The target is a hemerythrin-like domain-containing protein from Burkholderiales.

Target sequence: MRETPTLTWGDALLMGHGPMDEIHQEFVQLAGRLETACDEQLSGLLQTMEAHLQHHFAEEDQWMLSTGFPPRDCHIDEHAAVLKSVAEVRVKLAEGNVALCRDLTRALLDWFPGHATHLDSALAHWLSKQRFGGKPVVIRRNILSSAESH

Starting minibinder: MILDLASGNITKEEVERWLKEGKKELIKERLKKFGKGLFSSKELTAISINIQLNSFRVIARSALHFIPPEYVEEAAKLVEETYEELKKELQ

The two are predicted to dock like this:
Amino acid sequence: MRETPTLTWGDALLMGHGPMDEIHQEFVQLAGRLETACDEQLSGLLQTMEAHLQHHFAEEDQWMLSTGFPPRDCHIDEHAAVLKSVAEVRVKLAEGNVALCRDLTRALLDWFPGHATHLDSALAHWLSKQRFGGKPVVIRRNILSSAESH
Amino acid sequence: MILDLASGNITKEEVERWLKEGKKELIKERLKKFGKGLFSSKELTAISINIQLNSFRVIARSALHFIPPEYVEEAAKLVEETYEELKKELQ
């Protein structure tokens, strides 16, 4: 009955930014606990995961905002959308909807590798350049003439 | 720029070439393949579809900050078209 978690911490998830790697490792641990938990444990684990994601995204959002990371707006919007889904499921779980919590757990496991690899890796590289006192990476500001600023 | 837009390694030079040659359907095919690759679960739920479709759109739009400005408007249109096509196919 004991199953190996779907997502395990390893080199494929390392971003090279110490604080980010620590936060990502905690996510992986919590996701694994949710994946293998019995129904009675889900409420406590989901609350712990929600608190983790609130802190996780707040740290990354602050790093993006304070350094002027060019694609920050859409990245921050994704963080907010994930948190909204988690909060809605927390309410439904309190009403007895265990299946929806299982669905959310699978969605987070599916989501995280792509998010980390494609979005957080770019942020980690950007932060590395900022730490050495360098200029922002060569990125064109507002190169879309349409709706991105909305 | 290393851009992984279509389930594989799309280079800046390939995007430029295909846009120049008017091969927008090939770009959309690669974008759609990338978007489908974000789904690893056998069972697609409404939560998974919502989160991953949004993530596809965010990743693709973020990548637009790294391509030459003369291609950005056309690439953004292709991203939005692909997003809508994926949304219809998955619902």

Every structure and binding outcome here is computed, and none has been measured.

The first candidate makes three swaps in the binder: Asp4→His, Thr45→Asn and Ser55→Tyr. Asp4 grazes target His118, Thr45 rests on target Asp103, and Ser55 hydrogen-bonds to target Glu78. What this variant does to predicted binding is reduce it sharply, so the starting design remains the incumbent, the best so far. No reliable pose emerges. Tyrosine may be too large for the serine's place, though the swaps are not tested separately.

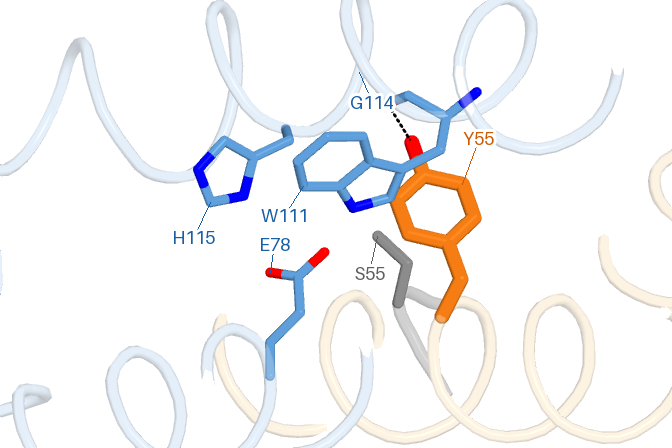
Ser55→Tyr near target Glu78, Trp111, Gly114 and His115, with the old side chain gray, the new one orange and target residues blue. Each close-up shows one of several predicted models, with close polar atoms joined by dashes; the discussion ignores those that don't recur across predictions.

The next candidate combines Ser40→Ala, Ser41→Met, Gln52→Met and Leu64→Phe. Both loop serines and Gln52, on helix 2, hydrogen-bond to target Asp110; Gln52 also meets target Trp111, while Leu64 has no steady partner. The variant shows reduced predicted binding and is dropped. The binder shifts, and of the new residues only Met52 holds a contact, with target Trp111. Losing the polar links to Asp110 is a plausible cause.

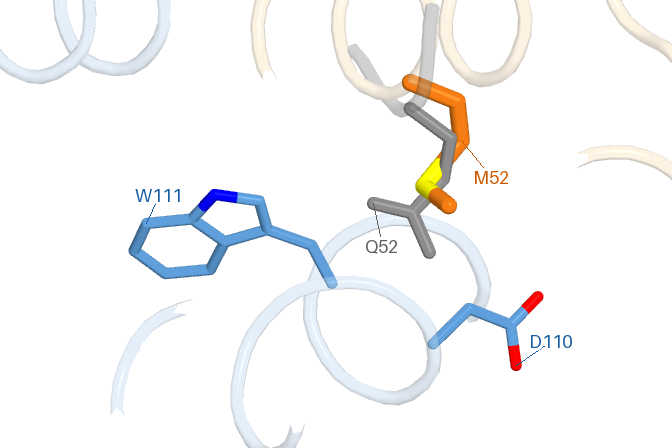
Gln52→Met beside target Asp110 and Trp111.

Ser41→Asp, Ile51→Leu and Gln52→Met come together. Ser41 and Gln52 bond to target Asp110, and Ile51 and Gln52 lie against target Trp111. These swaps within the binding region are predicted to disfavor binding, and the incumbent stays. Leu51 reaches target Val82 and Ala107, and Met52 touches Asp110 and Trp111 without a hydrogen bond. Asp41 disengages, perhaps repelled by the acidic Asp110, and binder Glu43 loses its salt bridge to target Arg106.

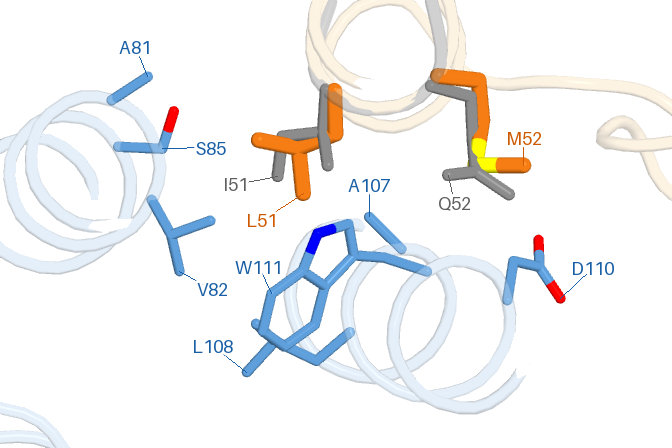
Ile51→Leu and Gln52→Met among target Val82, Ala107, Asp110 and Trp111.

Ile59→Met changes a helix 2 residue seated on target His118 and Leu119, and Pro69→Trp changes one on helix 3 with no lasting contact. Looking at this pair, the computed verdict is strongly unfavorable, and neither is kept. Met59 moves to target Gly114, Trp69 finds no partner, and contacts with target His118, Arg106 and Pro70 lapse. The compact, branched isoleucine may fit its patch better than a flexible chain does.

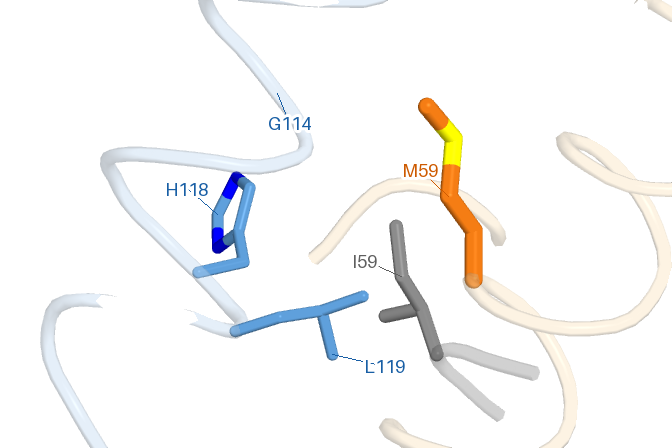
Ile59→Met with target Gly114, His118 and Leu119.

Ser41→Ala is paired with Phe66→Ile. Ser41 has a backbone hydrogen bond with target Asp110, and Phe66 has no steady contact. What the pair does to predicted binding is essentially nothing, so the incumbent stands. In a shifted pose, Ala41 only brushes Asp110 and Ile66 stays clear, suggesting that this particular bond is dispensable.

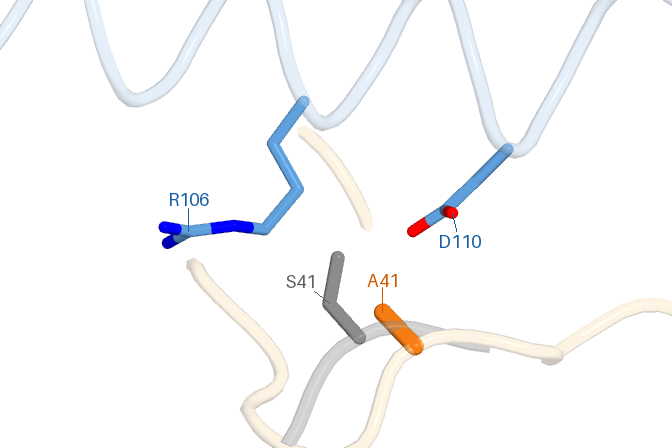
Ser41→Ala near target Arg106 and Asp110.

Asp4→Ser and Ser55→Val replace the loop residue that skims target His118 and the hydroxyl that bonds to target Glu78. The variant shows greatly reduced binding in the prediction and is discarded. It cannot be placed with confidence. Valine is fairly small but cannot donate a side-chain hydrogen bond, so polarity may matter at position 55 as well as size, although Asp4 has changed both times too.

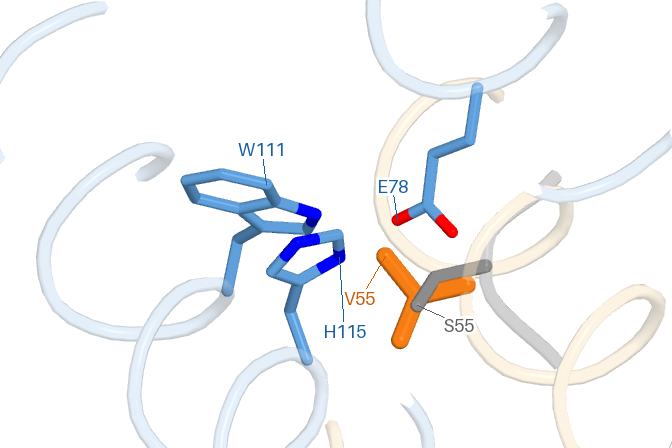
Ser55→Val, overlaid on the incumbent's pose, with target Glu78, Trp111 and His115.

Another candidate carries Phe34→Arg, Glu43→Leu, Glu73→Arg and Ala76→Gly. Phe34 leans on target His118, Glu43 pairs with target Arg106, and the other two sit on helix 3 without steady contacts. Together the swaps heavily disfavor modelled binding and are set aside. With no dependable pose, the cause is uncertain: the old contacts may be missed, or glycine may loosen helix 3.

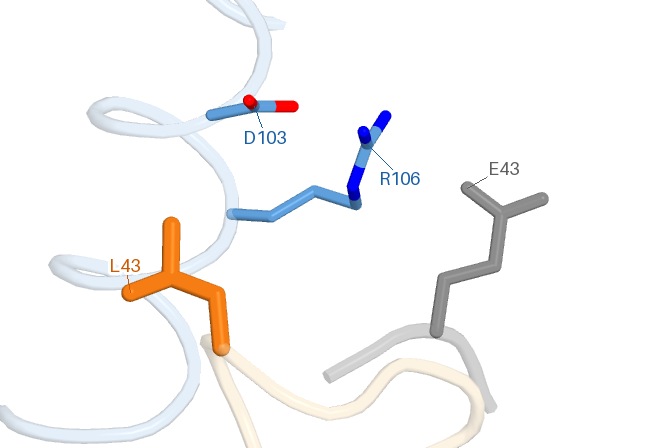
Glu43→Leu, overlaid on the incumbent's pose, with target Asp103 and Arg106.

Gln52→Ile, Ser55→Met, Ile59→Phe and His65→Tyr run along helix 2. On the target, the old residues meet Asp110 and Trp111, Glu78, His118 and Leu119, and Pro70 and Pro71, respectively. For this set the predicted verdict is strongly unfavorable, and the incumbent holds. No trustworthy complex forms, possibly because hydrogen bonds are removed while bulk is added along the same face.

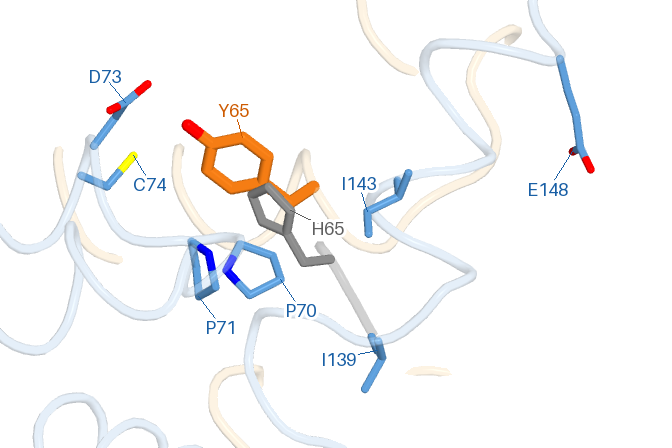
His65→Tyr near target Pro70, Pro71, Asp73 and Cys74.

Ser41→Val and Asn50→Phe alter the loop link to target Asp110 and a helix 2 residue that just reaches target Ser85. Their expected effect on binding is to reduce it severely, so both are left behind. There is no convincing pose to explain why. Since alanine is tolerated at position 41, valine's branching or the bulk of Phe50 is a likelier cause than the missing hydroxyl.

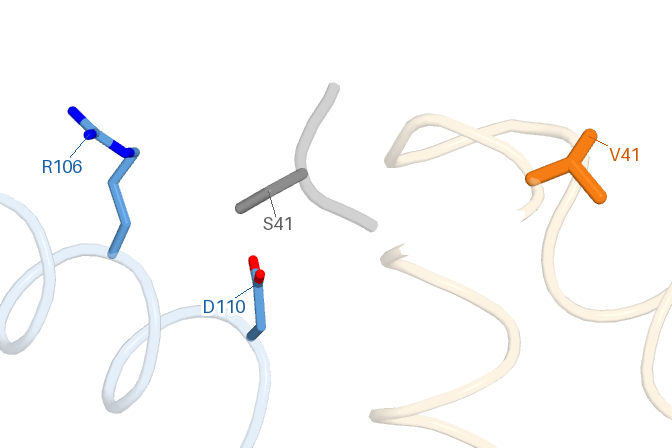
Ser41→Val, overlaid on the incumbent's pose, with target Arg106 and Asp110.

Next come Ile51→Phe and Val58→Thr, both on helix 2. Ile51 touches target Trp111, and Val58 sits against target Cys74, Glu78 and Leu119. The variant shows improved predicted binding and becomes the incumbent. Phe51 fills a largely hydrophobic target pocket formed by Val82, Ser85, Leu104, Ala107, Leu108 and Trp111. Thr58, shaped much like valine, keeps the same neighbors and adds a hydrogen bond to Glu78. Either gain may outweigh what the shifted pose loses, namely binder Glu43's salt bridge and binder Gln52's contact with target Trp111.

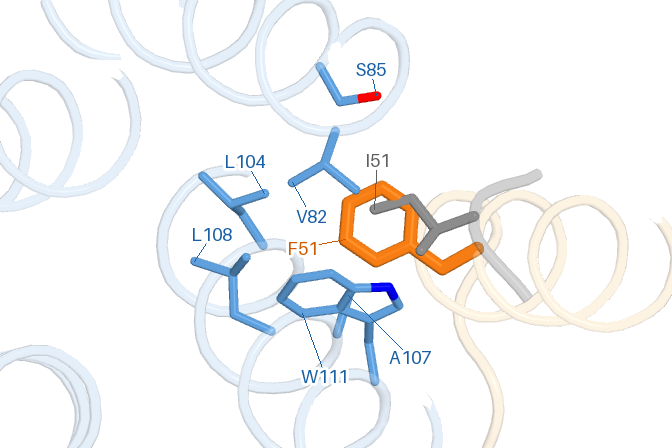
Ile51→Phe among target Val82, Ser85, Leu104, Ala107, Leu108 and Trp111.

Phe34→Ile, Thr45→Val, Asn54→Met and Arg61→Met are tried on that design. On the target, the old residues respectively touch His118, touch Asp103, graze Glu78 and Ala81, and touch Cys74. These swaps in the binding region disfavor computed binding and are not retained. Val45 keeps its partner and Met54 settles on Glu78, but Ile34 loses His118 and Met61 hardly reaches Cys74. Those losses may exceed the gain.

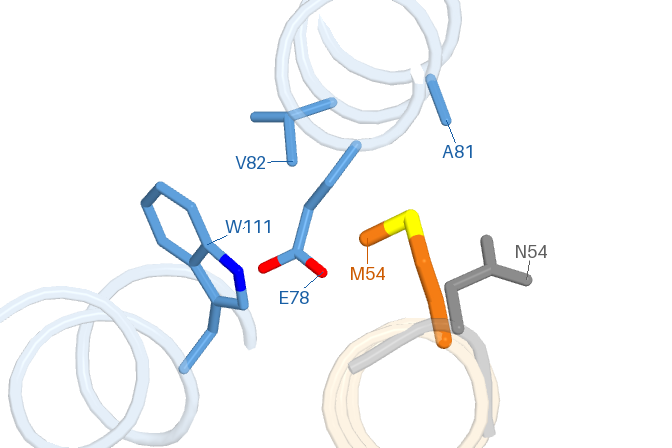
Asn54→Met beside target Glu78, Ala81, Val82 and Trp111.

The following candidate has Asp4→Leu, Phe34→Met, Ile47→Ser and Ser55→Arg. Asp4 now lacks a steady contact, Phe34 and Ser55 still meet target His118 and Glu78, and Ile47 nestles among target Leu100, Asp103, Leu104 and Ala107. Looking at these swaps, the predicted verdict is very unfavorable, and the incumbent is unchanged. No pose is credible. Serine probably covers the greasy patch poorly, and arginine may be too long for position 55 despite a charge that complements Glu78.

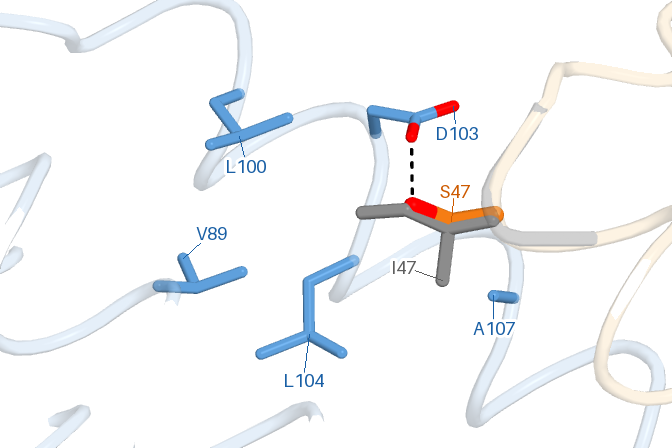
Ile47→Ser with target Val89, Leu100, Asp103, Leu104 and Ala107.

Phe34→Leu, Ile59→Asn and Ser62→Ile follow. Phe34 and Ile59 share target His118, Ile59 also covers target Leu119, and Ser62 lightly meets target Pro71, Cys74 and Leu119. What the trio does to modelled binding is cut it sharply, and it is dropped. Ile62 fits more closely against the same neighbors, but Leu34 disengages, Asn59 keeps only a faint touch, and binder Ser55 loses its bond to target Glu78. Position 59 again appears to prefer isoleucine.

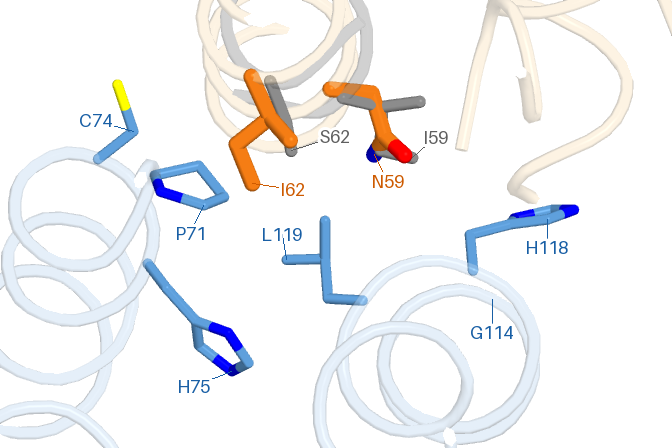
Ser62→Ile and Ile59→Asn near target Pro71, Cys74, His118 and Leu119.

Val15→Leu and Trp18→Phe on helix 1 join Lys42→Pro and Ser48→Asp on helix 2. Only Ser48 has a steady contact, with target Ala107. The variant shows stronger predicted binding, and all four swaps carry forward. Asp48 still touches Ala107 but lies near target Asp110, a like charge that would normally repel it, and Phe18 skims target His118. As the pose shifts, binder Met1 and Leu5 engage His118 and binder Ala6 reaches target His125, while binder Phe34 and Thr45 let go. The new N-terminal contacts may explain the gain, but no single swap can be credited.

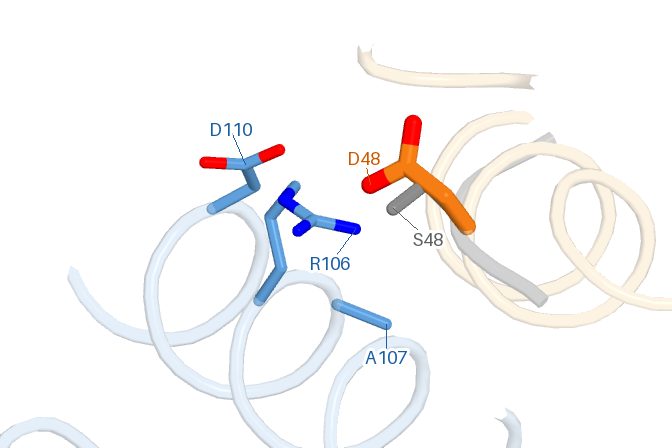
Ser48→Asp beside target Arg106, Ala107 and Asp110.

Leu44→Lys, Phe51→Trp and Thr58→Lys change the residue on target Ala99, the ring in the pocket and a hydrogen-bond donor to target Glu78. Within the binding region, these swaps are predicted to disfavor binding strongly, and none is kept. Trp51 retains the pocket and even bonds to target Ser85. However, Lys44 detaches, Lys58 only grazes target Cys74, Asp77 and Glu78, and the N-terminal contacts vanish as some older ones return. Lysine may fit poorly at position 58, or the larger ring may displace the binder.

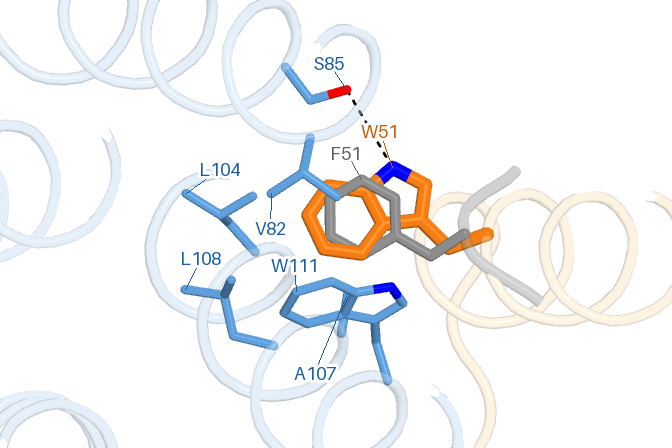
Phe51→Trp among target Val82, Ser85, Leu104, Ala107, Leu108 and Trp111.

Ile10→Val, Leu31→Ile and Leu44→Gly make up another candidate. Of the old residues, only Leu44 steadily touches the target, at Ala99. Here the computed binding verdict is favorable, and the candidate becomes the incumbent. Val10 and Ile31 stay off the interface, and Gly44 brushes target Leu100 and Asp103. Binder Phe39 now lies on target Asp103, Arg106 and Ala107, while binder Leu5 and Ile47 give up contacts. Removing the leucine side chain may make room for that ring.

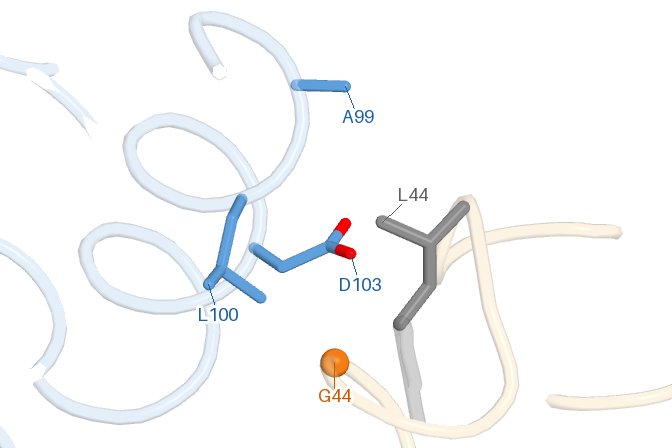
Leu44→Gly near target Ala99, Leu100 and Asp103.

This design is the overall best, with a confidently modelled interface and far better predicted binding than the start. It carries Ile10→Val, Val15→Leu, Trp18→Phe, Leu31→Ile, Lys42→Pro, Leu44→Gly, Ser48→Asp, Ile51→Phe and Val58→Thr.

Final sequence: MILDLASGNVTKEELERFLKEGKKELIKERIKKFGKGLFSSPEGTAIDINFQLNSFRTIARSALHFIPPEYVEEAAKLVEETYEELKKELQ

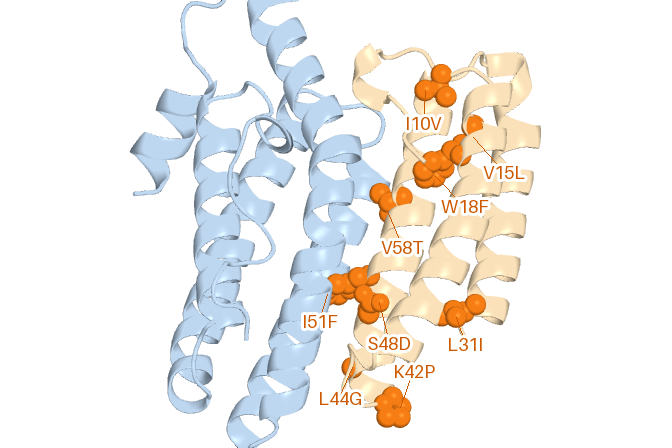
The final complex, with the target pale blue, the binder pale orange and side chains that differ from the start as orange spheres.

The predictions favor an interface built on binder helix 2. Position 51 suits a phenylalanine in the pocket beside target Trp111, position 58 a compact hydrogen-bond donor to target Glu78, position 59 a branched hydrophobic residue on target His118 and Leu119, and position 52 a glutamine bonded to the backbone of target Asp110. Around this core, binder Phe39 and Ser40 meet target Asp103, binder Ile47 covers target Leu100, binder Lys33 pairs with target Asp110, and binder His65 rests on target Pro70 and Pro71. The N-terminal loop reaches target His118 and His125.

The predictions disfavor candidates that replace binder Gln52 or Ile59, or put lysine at position 58. They also favor keeping binder Ser55 and Phe34, although neither is among the final design's main contacts. Because every candidate combines swaps, each of these preferences is an inference.